# Fitting a nanobody to the helices of a DUF7148 protein

A tryptophan, with its broad aromatic ring, marked a mostly helical site on the target, the DUF7148 domain-containing protein from fabids. The binder was a nanobody (VHH). All structures here were modeled, so read every binding effect as a prediction, not a measurement.

Target sequence: MAVPVAKASAGNYGPTDDAEDGVSLGTMVLPLNTDLQRFESLLFQWANSLCQGANLPLPVPLRVDKIPGGARLGFITVGDGKTEVLVYIDCLVFPATDNSAPIFRAIRNGPLKDKEPPGEPRIMRSLLGALKKSVEIASV

Starting nanobody: EVQLVESGGGLVQAGGSLRLSCAASGSTSSILFMGWYRQAPGKQRVVVASITSGGEAFYSNSVKGRFTISRDNAKNTVYLQMNSLKPEDTAVYYCWLYDTSGDEYWGQGTQVTVSS

In silico complex, binder last:
């Protein structure tokens, strides 16, 4: 089982139907005065920091991809000399609508989405802190 | 532990310039964000400028175009160049650092006063 099917699905623009198929890890309503472009940039910088590994030791390496609406954290596994991503977390920002404030969602997806990957709780704690600071920095 | 040492505040006339510096000691590789907040009399502390470990800078709308944040990664030092200062920039300016582990550090603050 070597194909990171989720990477192919992630090529679509914007938060997409793929988010509805995943396992919700959490949701945060964003203040209306949040500059969403800044927020997405800060979120991506947080994701890059995690993927460098030195800042928050994790049981498996991560890769980050910029995707429409946010960032994807792929859990890297090695099999038969190949690397693959069979589970990932999408960190997505949904713009305000007429009836709702902007929303951040963290969603686990991929072929192994029904099983918690190693280090996920530590990642989610780091994410929560980074979200709160990113709201402050992105306040208009 | 991380300690932040600020310098560069003071009194300046409107239209003038100041350069704030903040050196972080004890931290080498875990910094996610560094920057400056300010607190005007009777108001809450708000972000002024921030810079990520990747070097991307962000500014509040009230200072964009007038202030420039920069960092020296080798020294873990952040700078705030403040040009075209206005009386409404009068505040205590706090150096600030946030690491990837979720720890937050603040300087003692430095007063900036802009007279008309």
């Amino acid at each position: 089982m070597a194909v990171p099917v989720a990477k192919a699905s992630a090529g679509n623009y914007g938060p997409t139907d793929d988010a509805e198929d995943g396992v919700s890890l959490g949701t945060m309503v964003l203040p209306l005065n949040t500059d969403l472009q800044r927020f997405e940039s800060l979120l991506f910088q947080w994701a890059n920091s995690l993927c460098q590994g030195a800042n928050l030791p994790l049981p498996v390496p991560l890769r980050v991809d910029k995707i429409p609406g946010g960032a994807r954290l792929g859990f890297i596994t090695v099999g038969d000399g190949k690397t693959e991503v069979l589970v990932y977390i999408d960190c997505l920002v949904f713009p305000a609508t007429d009836n709702s404030a902007p929303i951040f969602r963290a969603i686990r997806n991929g072929p192994l989405k029904d099983k918690e990957p190693p280090g996920e709780p530590r990642i989610m704690r780091s994410l929560l802190g980074a979200l709160k600071k990113s709201v402050e920095i992105a306040s208009v | 532990e991380v300690q932040l040492v600020e310098s560069g505040g003071g009194l300046v006339q409107a239209g003038g310039s100041l350069r704030l510096s903040c050196a972080a000691s004890g931290s080498t590789s875990s910094i996610l964000f560094m920057g400056w907040y300010r607190q005007a009399p009777g108001k809450q502390r708000v972000v002024v400028a921030s810079i990520t470990s990747g070097g991307e800078a962000f500014y509040s709308n009230s200072v964009k175009g007038r202030f420039t944040i920069s960092r020296d990664n080798a020294k873990n030092t952040v700078y705030l160049q403040m040009n075209s200062l206005k009386p409404e920039d009068t505040a205590v300016y706090y150096c600030w650092l946030y690491d990837t582990s979720g720890d937050e550090y603040w300087g003692q603050g430095t007063q900036v006063t802009v007279s008309s």

Residues are numbered sequentially along each chain, not by an antibody scheme. Every substitution was made in the nanobody and judged against the working design, the best one up to that point.

At the start, the nanobody's L32 lay against that tryptophan, target W46. Its F33, S50, F58 and W96 gathered around target I137, while its E104 formed a salt bridge with target K133.

## The patch around target L42 and I137

The F33I substitution in CDR1 was predicted to weaken engagement sharply. F33 had spanned target L42, K133 and I137, whereas the isoleucine design yielded no reliable pose. A shorter, branched side chain probably could not cover the same ground as the ring.

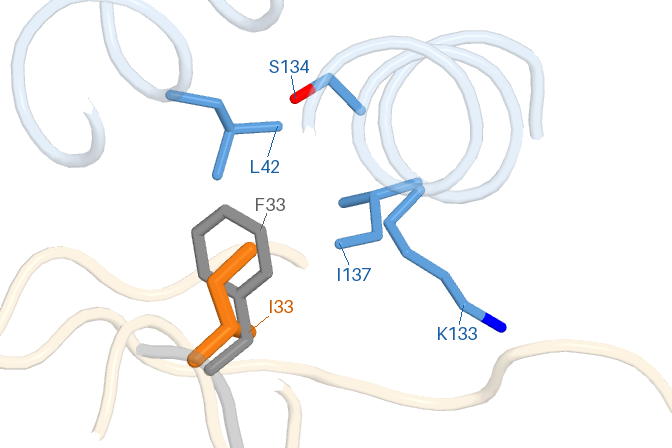
F33I near target L42, K133, S134 and I137, with the old side chain gray, the new one orange and the target's residues blue. Here and below, any dashes link polar atoms that lie close in one sampled model; the description keeps to bonds found in a majority of the models.

S50F, in CDR2, was classed as affinity-reducing in the prediction. Phenylalanine touched target I137 just as serine had, but the nanobody's W96 lost its contact with that residue. The added bulk may have crowded an existing partner out.

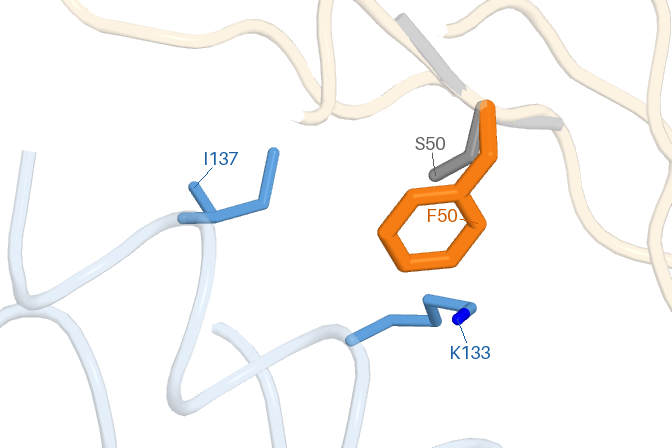
S50F beside target K133 and I137, with the old binder laid onto the new pose.

With F33Y, binding was expected to increase. Tyrosine kept the ring's contacts with target L42, K133 and I137 and added hydrogen bonds to target S134 and the L42 backbone. The nanobody's S29 also reached target N55. The hydroxyl apparently found polar partners without sacrificing packing, and this became the working design.

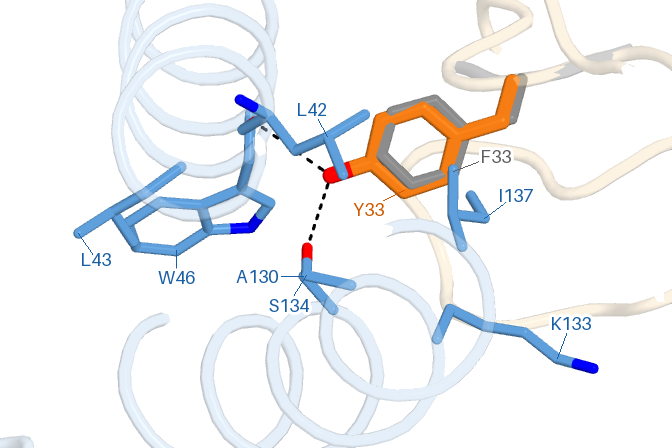
F33Y among target L42, W46, K133, S134 and I137.

## The two flanks, at target N55 and R38

The T100S variant's predicted engagement faded greatly. In the working design, T100 of CDR3 hydrogen-bonded to target N55; serine only grazed target S49, N55 and S126. A new bond from the nanobody's E56 to target S41 did not compensate. Since both side chains carry a hydroxyl, threonine's methyl group probably helped to seat the residue.

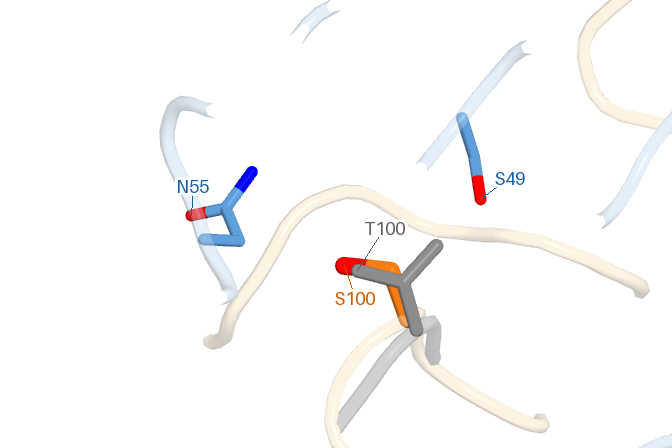
T100S near target S49 and N55.

F58Y, in CDR2, was computed to be strongly affinity-reducing. F58 had rested against target R38, S41, L42 and I137, but the tyrosine design could not be placed with confidence. The hydroxyl that suited position 33 may have lacked room or a partner here.

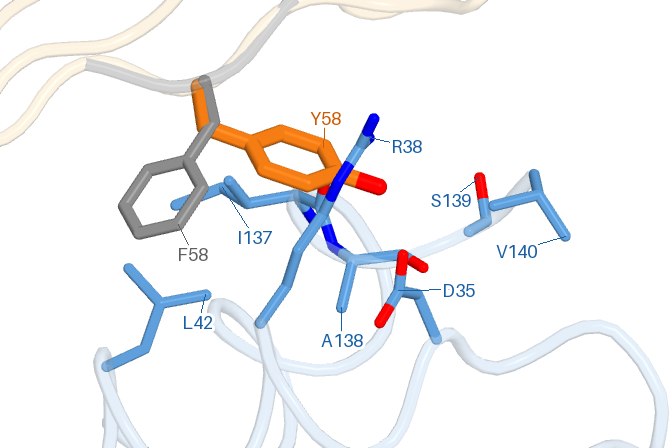
F58Y near target R38, L42 and I137, with the variant laid onto the earlier design's pose.

Once T100I was introduced, binding was expected to rise. Isoleucine gave up the hydrogen bond to target N55, nestled against target W46, S49 and L50, and bonded through its backbone to target S126. Nonpolar contact with the tryptophan and leucine seemed to outweigh the losses, which included a bond from the nanobody's Y98 to the target A130 backbone. T100I joined F33Y in the working design.

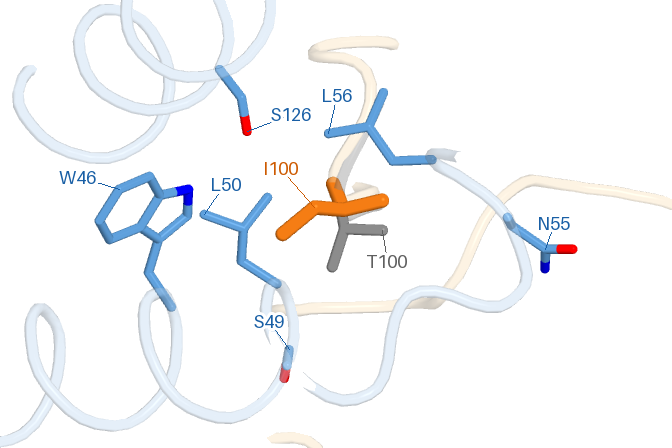
T100I among target W46, S49, L50, N55 and S126.

The pair F58E and Y59F likely weakened engagement greatly. E58 formed a salt bridge with target R38 but no longer touched L42, while F59 kept the backbone bond to R38. The nanobody also lost hydrogen bonds from Y33 to target L42 and from S53 to target Q45, along with W96's contact with target I137. A charge pair may have been a poor trade for aromatic packing, though neither substitution was tested alone.

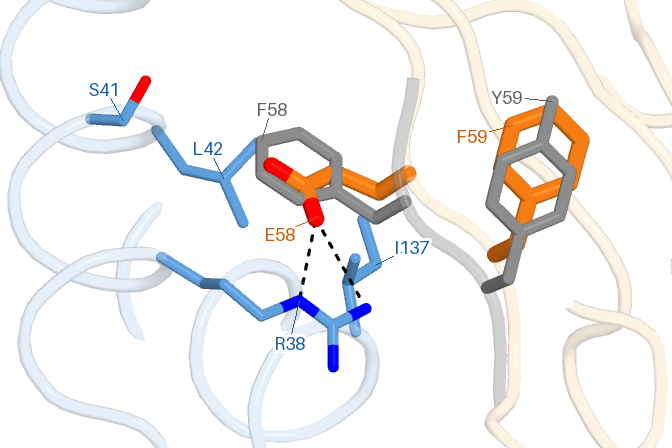
F58E and Y59F near target R38, S41, L42 and I137.

## The central patch and the loops around it

The prediction classed S50I as affinity-reducing. Like phenylalanine, isoleucine kept the contact with target I137 while the nanobody's W96 lost it. Nanobody Y33 and Y98 also drew away from target K133 and G129, respectively, although S53 gained a bond to target S49. Two different bulky residues now suggested that space was tight at position 50.

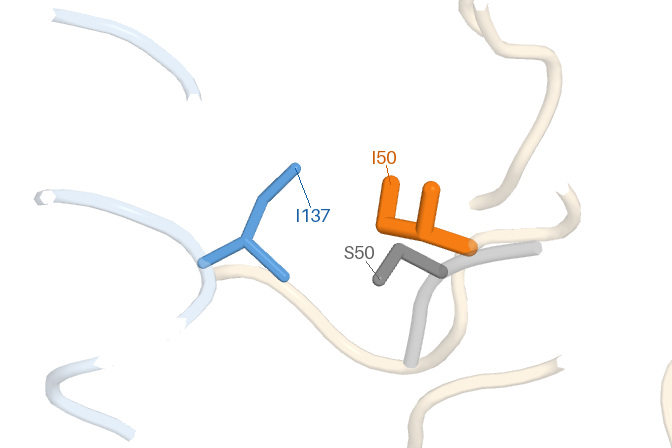
S50I beside target I137.

With Y33P and I100N together, binding was expected to fall steeply. No trustworthy pose emerged. Proline removed the ring and hydroxyl that had engaged target L42, K133, S134 and I137, and asparagine put a polar amide where isoleucine had met target W46 and L50. Either could have been responsible.

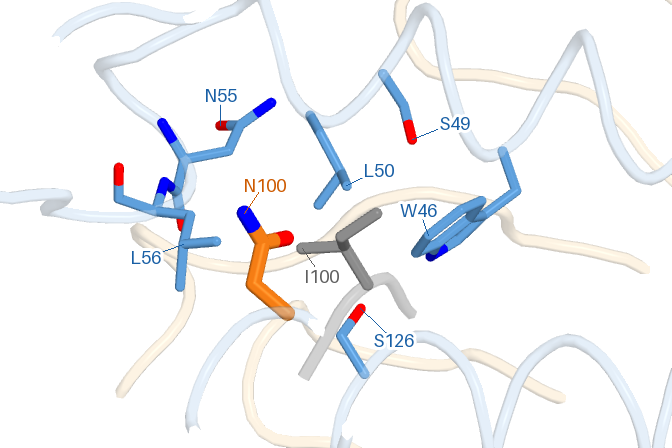
I100N near target W46, S49, L50, N55 and S126.

The variant combining I31F in CDR1 with D99S in CDR3 likely engaged the target more strongly. Neither position made a lasting contact before or after, and the only gain was a hydrogen bond from the nanobody's S53 to target S49. The contacts did not explain the result well or show which substitution mattered. Both entered the working design.

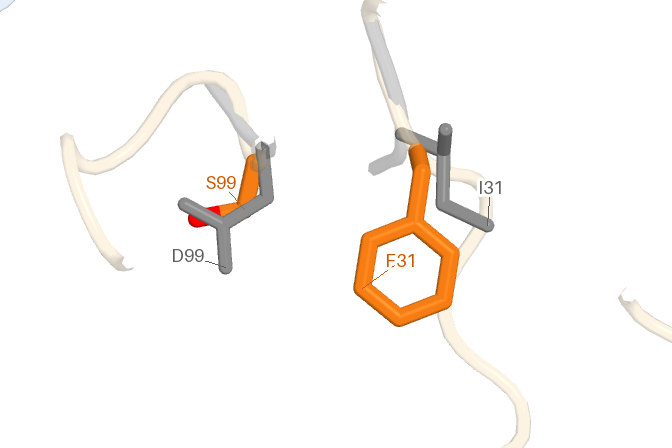
I31F and D99S, with no target residue close enough to be drawn.

S30A with F58Y fell in the affinity-reducing class of predictions. Alanine lost the backbone and side-chain hydrogen bonds that S30 had made to target N55. Y58 kept target R38 and I137 but lost L42, and the nanobody's Y59 lost its backbone bond to R38. This agreed with the earlier F58Y result, although the cost could not be divided between the substitutions.

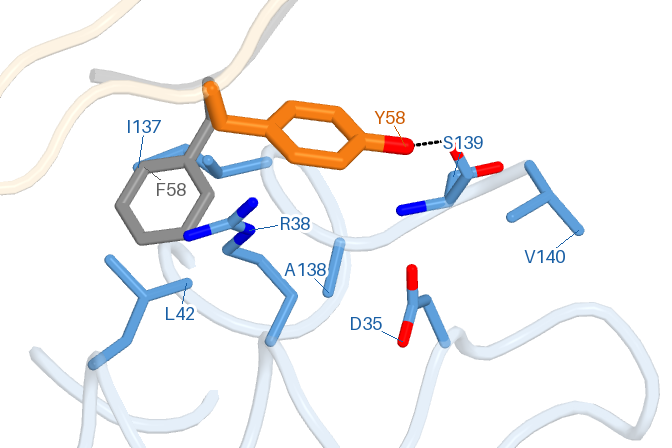
F58Y near target R38, L42 and I137.

## CDR2 and the surface near target Q45

With A57S, binding was expected to stay about level. Neither alanine nor serine touched the target consistently, so the added hydroxyl presumably had little to act on. The working design kept alanine.

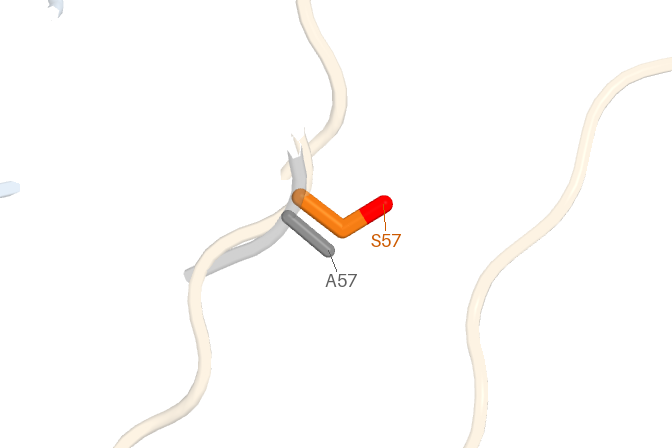
A57S, with no target residue close enough to be drawn.

The predicted engagement of the S50E and G54R variant dropped sharply. E50 still touched target I137, placing a charge beside a nonpolar side chain. R54 leaned against target Q45 but lacked glycine's backbone bond to it. The nanobody's E56 gained a bond to Q45, yet Y33 lost both its packing and its hydrogen bond with target L42, and framework Y37 lost its bond to target E136. Either larger side chain might have shifted the fit.

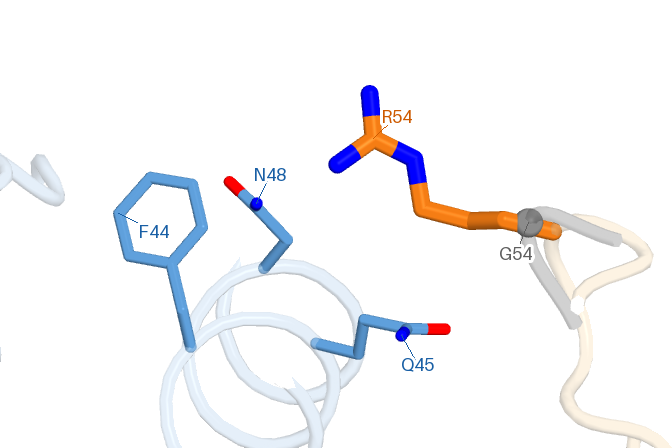
G54R near target F44, Q45 and N48.

T52F was modeled as affinity-reducing. Threonine had touched only target Q45, while phenylalanine also reached L42, I137 and A138. Nanobody F58 gained target A138 and Y33 bonded to the target A130 backbone, but Y33 lost its hold on target L42 and Y59 its bond to target R38. The new ring seemed to win its contacts at the expense of more useful ones.

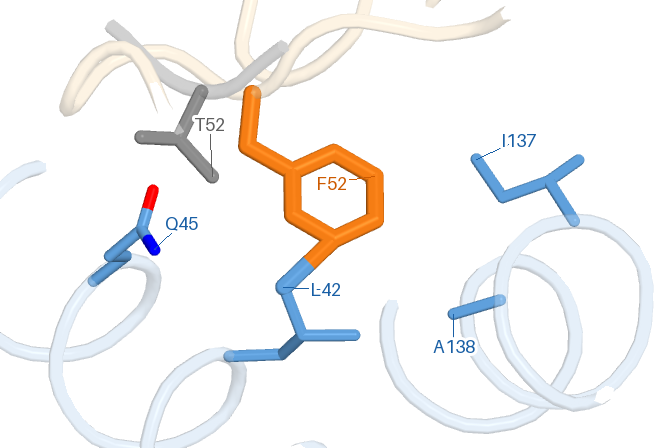
T52F among target L42, Q45, I137 and A138.

## Target K133 and the loop at N55

Once E104V was made in CDR3, binding was expected to decrease greatly. Valine could not replace the salt bridge to target K133 and made no stable contact, and the nanobody adopted a different pose. The charge pair may have helped fix its orientation.

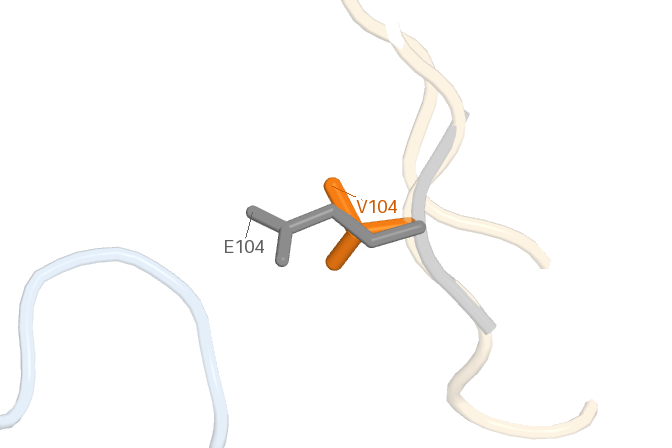
E104V, with the old binder laid onto the new pose and no target residue close enough to be drawn.

The I100Q and S101M variant's engagement likely faded markedly. I100 had contacted target W46, S49, L50, N55 and S126, of which glutamine kept only S49. M101 settled against target N55 and L56, which serine had merely brushed, while the nanobody's S53 lost its bond to target S49. Lost nonpolar packing at position 100 was a plausible cause, though the pairing left this unproven.

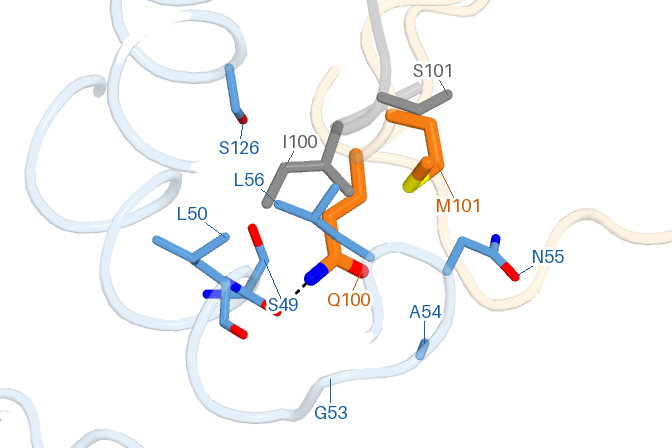
I100Q and S101M near target S49, L50, N55, L56 and S126.

S29G with S101N was predicted to be roughly affinity-neutral. Glycine gave up serine's hydrogen bond to target N55, and N101, like S101, only skimmed target N55 and L56. These peripheral contacts appeared to matter little, and the working design was unchanged.

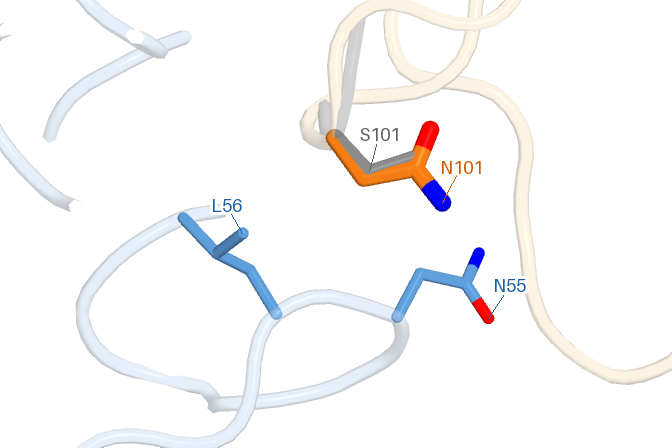
S101N near target N55 and L56.

## What the predictions favor

The best design carried I31F, F33Y, D99S and T100I. Its interface was modeled with confidence, and it was predicted to bind far better than the starting nanobody.

Final nanobody: EVQLVESGGGLVQAGGSLRLSCAASGSTSSFLYMGWYRQAPGKQRVVVASITSGGEAFYSNSVKGRFTISRDNAKNTVYLQMNSLKPEDTAVYYCWLYSISGDEYWGQGTQVTVSS

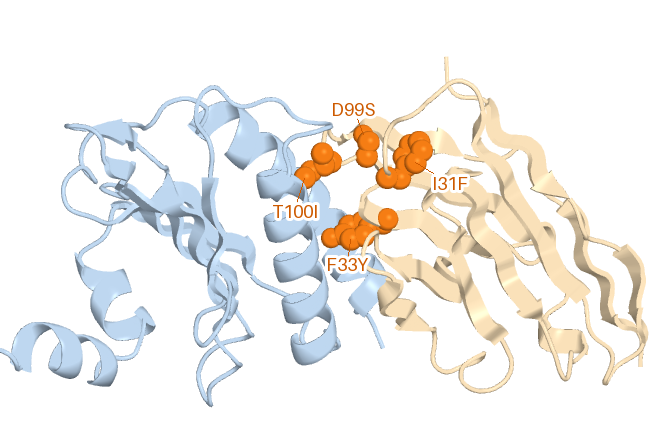
The whole final complex, with the target pale blue, the binder pale orange and the side chains that differ from the start as orange spheres.

The predictions favor four anchors on the binder. Position 33 wants tyrosine, whose ring covers target L42, K133 and I137 while it hydrogen-bonds to S134 and the L42 backbone. Position 58 prefers phenylalanine against target R38, L42 and I137. Position 100 favors a nonpolar side chain such as isoleucine against target W46 and L50, and position 104 an acidic one facing target K133. F31 and S99 are worth keeping as a pair, though their role is unclear, while positions 29, 57 and 101 appear to tolerate modest changes.

The models argue against bulk at binder positions 50 and 52, a hydroxyl on the ring at 58, and losing the ring at 33 or the charge at 104. Every design that put serine or an amide at 100 also fared poorly. New contacts looked least rewarding when they came at the cost of the binder's existing grip on target L42 and I137.